# Antibody replacements at a helical face of LexA

The target is an alphaproteobacterial LexA, the repressor of the SOS response to DNA damage. Its sequence, possibly a single domain, is: MLTPRQHEALVFLAAYTKRTGYSPSFGEIAEALELASKSNVHRLIKALEERGYIRRLPNRSRAIEILKKPQGQKEQS

The site is a helical face with a hydrophobic patch and charged edges, together with nearby loop residues, including the C-terminal tail.

The starting binder is an antibody Fv: VH: QVQLVQSGAEVKKPGASVKLSCKASGYTFTLSSINWVRQAPGQGLEWIGRIIPVIDETSYAQKFQGRATLTADESTSTAYMELSSLRSEDTAVYFCARRDLLSPRKILDYWGQGTLVTVSS VL: DIQMTQSPSSLSASVGDRVTITCRASQSIGRRLNWYQQKPGKAPKLLIYAASSLESGVPSRFSGSGSGTDFTLTISSLQPEDFATYYCQQTYSLPYTFGQGTKVEIK

Backbone model:
Amino acid sequence: MLTPRQHEALVFLAAYTKRTGYSPSFGEIAEALELASKSNVHRLIKALEERGYIRRLPNRSRAIEILKKPQGQKEQS
Amino acid sequence: QVQLVQSGAEVKKPGASVKLSCKASGYTFTLSSINWVRQAPGQGLEWIGRIIPVIDETSYAQKFQGRATLTADESTSTAYMELSSLRSEDTAVYFCARRDLLSPRKILDYWGQGTLVTVSS
Amino acid sequence: DIQMTQSPSSLSASVGDRVTITCRASQSIGRRLNWYQQKPGKAPKLLIYAASSLESGVPSRFSGSGSGTDFTLTISSLQPEDFATYYCQQTYSLPYTFGQGTKVEIK
């Protein structure tokens, strides 16, 4: 079960990658989620990866693969 | 320009189901969520649920859980809402509205024209 | 679910009047509140998002304020085209509930 912030990050990753064909930078994620720093983004990305929703490809920060989709999440900001 | 065009008015008997459509154009369908909101005659706005097509996720207000089903067809850029076990209090105008998933704003910026569903015995 | 209570339910005012509509949330929602205008037979139109941010193309006579549980929509000088019903909506948590609406009638 994803937290509301983790869910928001996953949705943005999916939409951005669908539009562009590549993953957003941590700076772009921070801006879209209105987060103060990239360290907050790193924590969100790490949590998504640990829970099996994404995988970071070894070569590039713009290479995040979405592995599974969430089911029904409450959204809080 | 973004446009949401909804299916035509429906007249149903109690106990029936209705399936409404909402066709999107002017933007990439998967970059937005589609929210469904209804308004009974002379009444206020009521949020029903949301579908996020890019991750195949649906969410519903508790009142509609088990009766409403939201689906989407990416190939036709069309969202659907099915409401089952209709009752007279389900008589309302049903709107679809989009939210841009790439924007930090949490707004419903474009709305369909609404579909009247009348449930009568 | 977060309940949104608007006040008043309706009001009558003259062109040029200052109109104030309030919206109260049953729990703190920060600044996650939108205001919509709806005219008969039409879909709602966004006026204000994030409590106080004016949507593009919306006249500057509209303003929003508040945070936490208490919010206000103000029309500084009411115009004939402002005859409508106004709704607040919280976007803090699902379900994204609306207030019951405030109908503004021109005297």

Binder residues carry H: (heavy) or L: (light), target residues have no prefix, and numbering is sequential along each chain. Initially, the heavy chain covers Val11, Phe12, Ala14 and Ala15, while the light chain reaches Glu34 and the tail. All structures and binding effects are computed, not measured, and may be mistaken.

## L:Pro95Gln

L:Pro95Gln has a positive predicted effect and becomes the running best. Neither residue at this CDR-L3 position holds a lasting target contact. However, neighbouring L:Leu94 now meets Pro4 and His7, while H:Thr30 leaves Lys18. Removing proline's backbone constraint may let the loop settle differently.

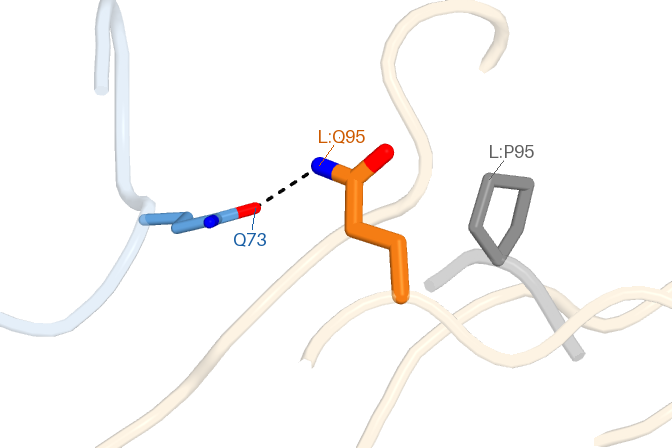
L:Pro95Gln near Gln73, with the old side chain gray, the new one orange and target residues blue. Dashes in these pictures mark polar contacts in a single prediction; the description keeps to bonds found in a majority of the models.

## H:Leu101Ile, H:Pro104Arg and H:Lys106Arg

The CDR-H3 mutant combining H:Leu101Ile, H:Pro104Arg and H:Lys106Arg is far inferior by the score and is dropped. H:Ile101 keeps Val11 and Ala15. H:Arg104 trades proline's Glu34 contact for a salt bridge to Glu31. H:Arg106 still pairs with Glu8 but approaches the positive Arg5, and L:Leu94 loses Pro4 and His7. Repulsion or lost loop rigidity could contribute, but no replacement is isolated.

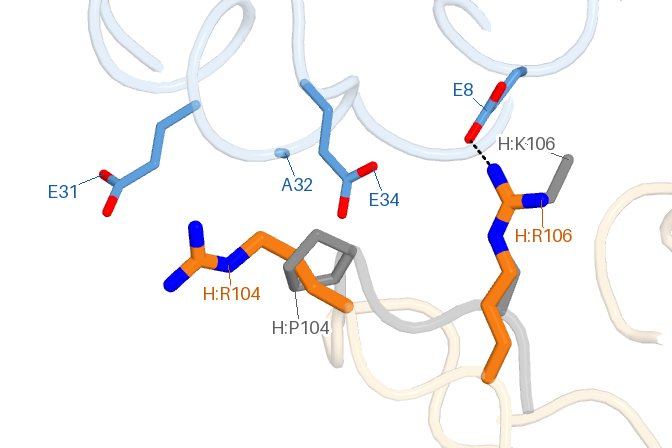
H:Pro104Arg and H:Lys106Arg with Glu8, Glu31, Ala32 and Glu34.

## H:Glu57Asn

Predicted affinity decreases sharply with H:Glu57Asn, so glutamate stays. This CDR-H2 glutamate hydrogen-bonds to His7 and the Gly72 backbone and rests against Pro70. Asparagine makes only a hydrogen bond to the Pro70 backbone. The pose shifts, and H:Ile52 loses Val11, suggesting that the acid helps position the binder between helix and tail.

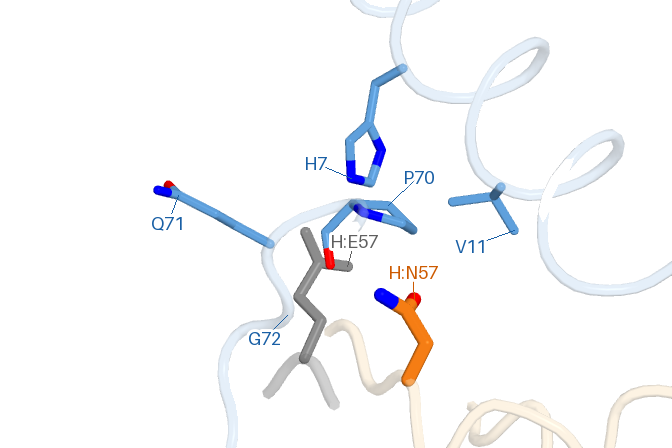
H:Glu57Asn with His7, Val11, Pro70, Gln71 and Gly72.

## H:Lys106Arg, L:Ser93Gly and L:Leu94Phe

Together, H:Lys106Arg, L:Ser93Gly and L:Leu94Phe outperform the running best in silico and are carried forward. H:Arg106 keeps the Glu8 salt bridge, adds one to Glu34 and hydrogen-bonds to the Ala32 backbone, as its broad guanidinium group allows. The larger L:Phe94 adds Thr3 and Gln73 to leucine's contacts, while position L:93 remains unengaged. Either set of new contacts could explain the gain.

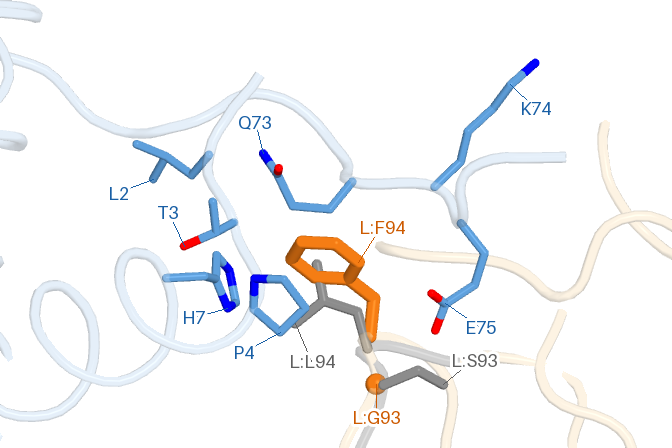
L:Leu94Phe and L:Ser93Gly with Thr3, Pro4, His7, Gln73 and Glu75.

## H:Val54Glu, H:Asp56Gly and H:Pro104Phe

The predicted effect of H:Val54Glu, H:Asp56Gly and H:Pro104Phe is strongly negative, and none is kept. H:Glu54 gains a Lys18 salt bridge and a backbone hydrogen bond to Lys69, but gives up valine's contacts with Ala14 and Ala15. H:Gly56 loses the Lys69 salt bridge. H:Phe104 meets only Ala32, as proline does. The H:Arg106–Glu34 and L:Arg32–Glu8 pairs also break, so the losses plausibly outweigh the new bonds.

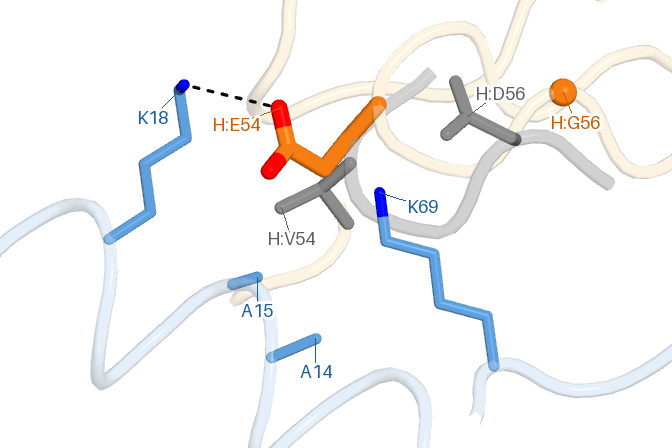
H:Val54Glu and H:Asp56Gly with Ala14, Ala15, Lys18 and Lys69.

## L:Ile29Val

L:Ile29Val leaves predicted affinity essentially unchanged, and isoleucine stays. Neither side chain engages the target from this CDR-L1 position, which fits the neutral result.

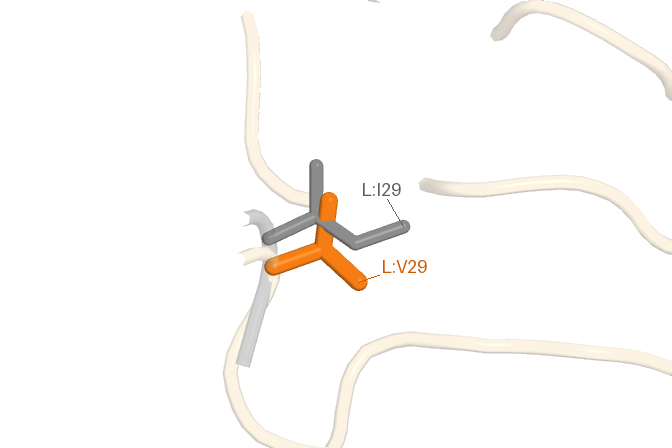
L:Ile29Val, with no target residue close enough to draw.

## H:Glu57Asp

By the score, H:Glu57Asp is level with the running best, which stands. The shorter aspartate keeps the His7 hydrogen bond and Pro70 contact, loses Gly72, and touches Gln73 without hydrogen-bonding to it. Since the similarly sized asparagine fares much worse, the charge and the His7 bond appear to matter more than length.

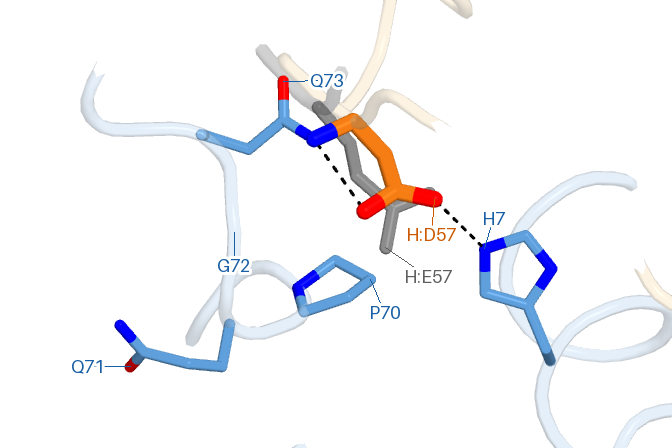
H:Glu57Asp with His7, Pro70, Gly72 and Gln73.

## H:Ile107Gly

With H:Ile107Gly, predicted affinity increases, giving a new running best. Neither residue contacts the target steadily, but contacts change along CDR-H3. H:Pro104 gains Glu8 and Phe12, and H:Arg105 reaches Glu34. Meanwhile, H:Leu102 leaves Phe12, and H:Arg106 loses its bridges to Glu8 and Glu34. Glycine may permit a better-fitting loop shape, and those bridges appear dispensable.

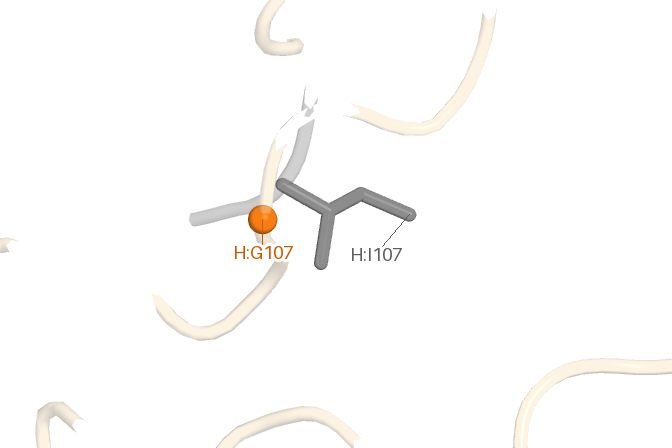
H:Ile107Gly, with no target residue within drawing range.

## L:Tyr92Phe

The predicted effect of L:Tyr92Phe is neutral, so tyrosine remains. Both rings only graze Pro4 and Arg5 from CDR-L3, suggesting that the hydroxyl contributes little here.

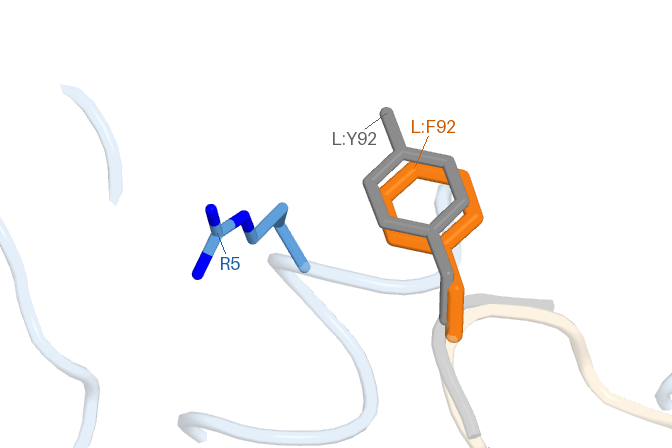
L:Tyr92Phe beside Arg5.

## H:Thr30Glu, H:Ile55Tyr and L:Gly93Tyr

The mutant carrying H:Thr30Glu, H:Ile55Tyr and L:Gly93Tyr roughly matches the running best in silico and is not adopted. In CDR-H1, H:Glu30 meets Lys18 more fully than threonine does. H:Tyr55 retains Lys69 and Pro70 and gains Ala14, while L:Tyr93 merely brushes Pro4. H:Val54 loses Ala14 and L:Phe94 loses its backbone hydrogen bond to Glu75, so gains and losses may cancel.

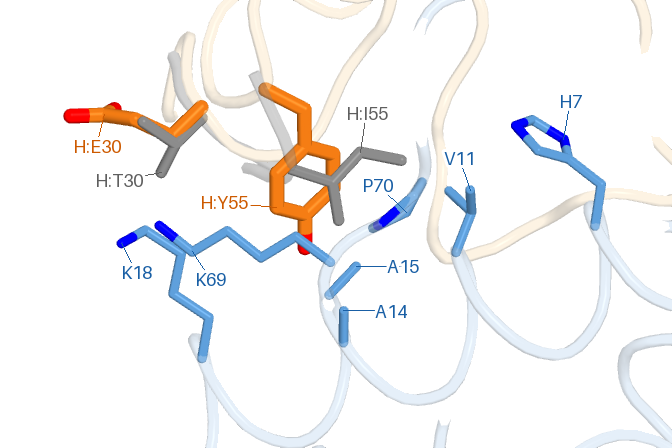
H:Ile55Tyr and H:Thr30Glu with Ala14, Lys18, Lys69 and Pro70.

## H:Ile52Tyr, H:Leu101Val and H:Leu102Ile

Combined, H:Ile52Tyr, H:Leu101Val and H:Leu102Ile underperform in silico and are discarded. H:Tyr52 keeps Val11 and adds His7, and H:Val101 retains Val11 and Ala15. H:Ile102 holds Ala15 and Tyr16 but loses Arg19. Elsewhere, H:Pro104 leaves Phe12 and L:Arg31 loses its Glu34 bridge, although H:Glu74 gains one to Lys18. Branching nearer the backbone may suit CDR-H3 less well, but the bulky tyrosine could equally be responsible.

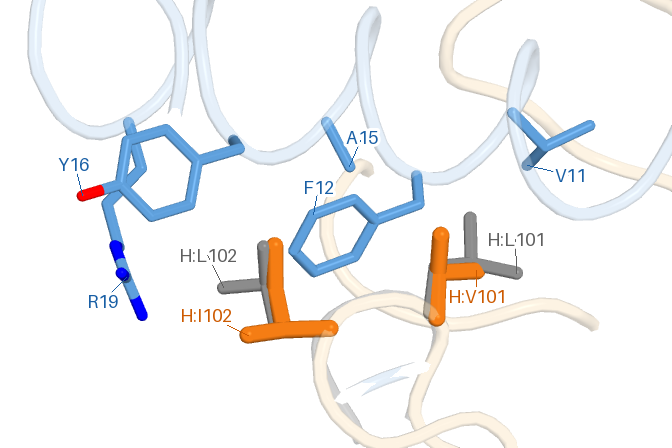
H:Leu102Ile and H:Leu101Val with Val11, Phe12, Ala15, Tyr16 and Arg19.

## L:Ile29Val alongside H:Gly107

On the current running best, L:Ile29Val again makes no clear difference to predicted affinity and is left out. The position still lies off the interface, and a new contact between L:Tyr92 and Pro4 brings no evident benefit.

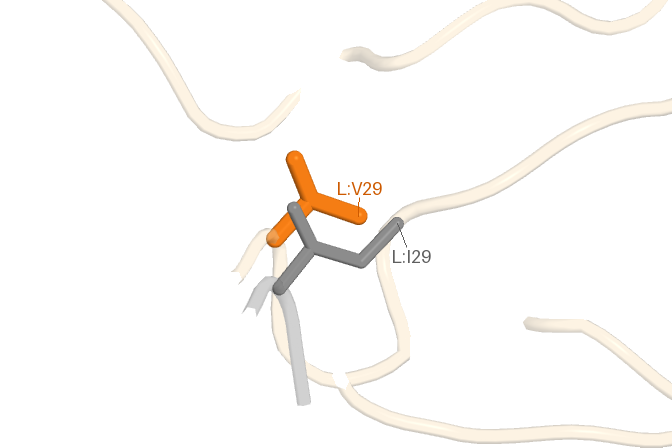
L:Ile29Val, with no target residue near enough to show.

## H:Leu102Thr

Predicted affinity holds about steady with H:Leu102Thr, and leucine is retained. The smaller, polar threonine loses Tyr16 but keeps Ala15 and Arg19, adding a hydrogen bond to the latter. H:Pro104 leaves Glu8, and L:Arg32 loses its Glu34 bridge while meeting Arg5. The new bond may compensate for the reduced hydrophobic contact.

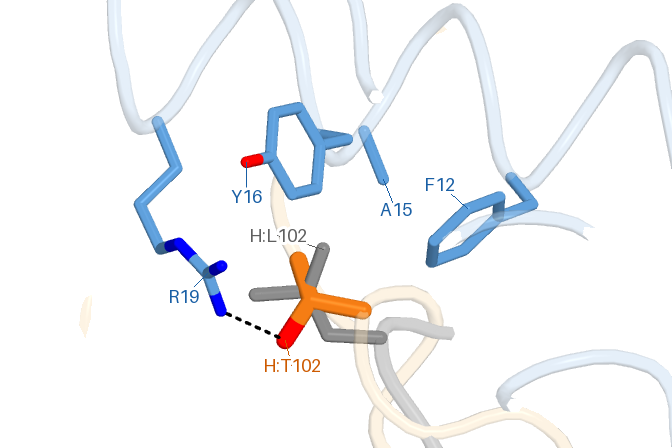
H:Leu102Thr with Phe12, Ala15, Tyr16 and Arg19.

## H:Thr30Pro, H:Ile55Trp and L:Phe94Tyr

H:Thr30Pro, H:Ile55Trp and L:Phe94Tyr are together neither superior nor inferior by the score, and the running best stands. H:Pro30 rests against Lys18. The large H:Trp55 adds Leu10, Val11 and Ala14, as H:Val54 loses Ala14. L:Tyr94 reaches Met1 and hydrogen-bonds to the Leu2 backbone, but gives up Thr3 and Glu75. The larger rings seem partly to exchange old contacts for new ones.

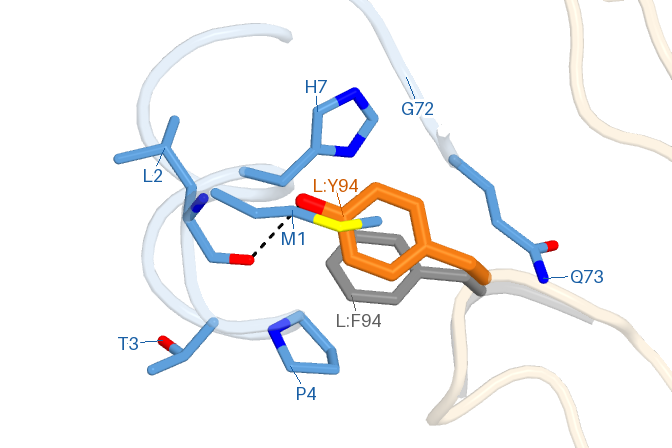
L:Phe94Tyr with Met1, Leu2, Thr3, Pro4, His7 and Gln73.

## H:Val54Leu, H:Ile55Met and H:Leu102Phe

Combining H:Val54Leu, H:Ile55Met and H:Leu102Phe has little predicted effect, so the mutant is set aside. H:Leu54 adds Ala15 and a backbone hydrogen bond to Lys69, and H:Met55 adds Leu10 and Ala14. H:Phe102 loses Ala15, and the L:Phe94 backbone bond to Glu75 disappears. Extra hydrophobic bulk appears tolerated here, without net benefit.

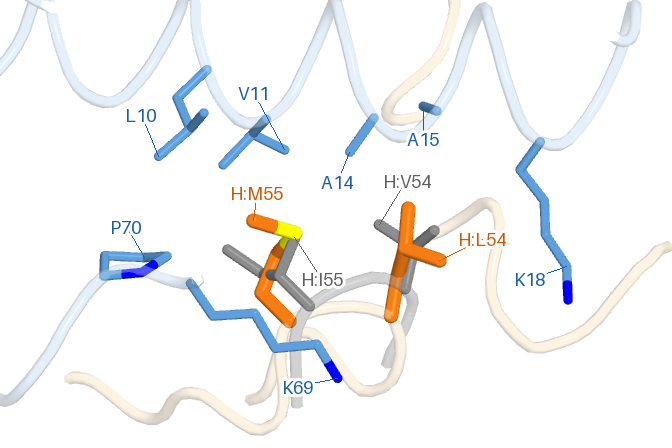
H:Ile55Met and H:Val54Leu with Leu10, Ala14, Ala15, Lys18, Lys69 and Pro70.

## The resulting design

The overall best carries H:Lys106Arg, H:Ile107Gly, L:Ser93Gly, L:Leu94Phe and L:Pro95Gln. It is far superior to the start by the score, and its interface is modelled with confidence.

Its sequence is: VH: QVQLVQSGAEVKKPGASVKLSCKASGYTFTLSSINWVRQAPGQGLEWIGRIIPVIDETSYAQKFQGRATLTADESTSTAYMELSSLRSEDTAVYFCARRDLLSPRRGLDYWGQGTLVTVSS VL: DIQMTQSPSSLSASVGDRVTITCRASQSIGRRLNWYQQKPGKAPKLLIYAASSLESGVPSRFSGSGSGTDFTLTISSLQPEDFATYYCQQTYGFQYTFGQGTKVEIK

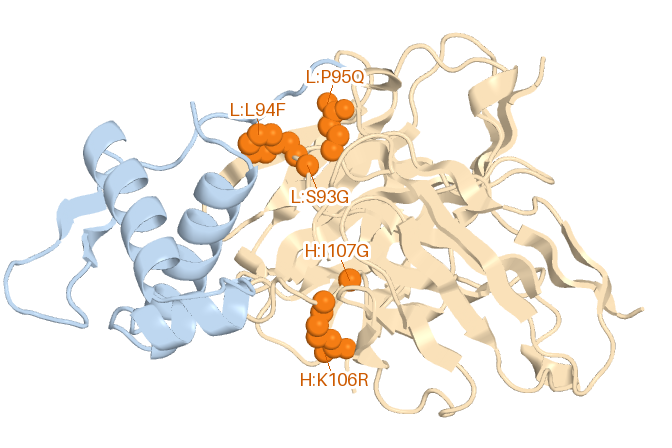
The final complex, with the target pale blue, the binder pale orange and side chains that differ from the start as orange spheres.

## What this target wants from a binder

The predictions favor a nonpolar centre, with H:Leu31, H:Ile52, H:Val54, H:Leu101 and H:Leu102 covering the helix from Val11 to Arg19, and H:Ile55 against Lys69 and Pro70. Threonine that still reaches Arg19 is tolerated at H:102. The clearest side-chain preference is an acid at H:57, glutamate or aspartate, hydrogen-bonded to His7.

Around this centre, the favored design places an aromatic ring at L:94 against Pro4, His7 and Gln73. It meets the acidic Glu8 and Glu34 with H:Arg99, H:Arg105, L:Arg31 and L:Arg32. Loop shape also seems important, since glutamine at L:95 and glycine at H:107 each raise predicted affinity without a steady contact of their own when introduced.

The predictions argue against asparagine at H:57. Less certainly, because these replacements come in groups, they disfavor bulky substitutes for H:Pro104, an acid at H:54 combined with glycine at H:56, and tyrosine at H:52 combined with β-branched residues at H:101 and H:102. Mutants with larger side chains at H:55 reach more of the target but bring no predicted gain.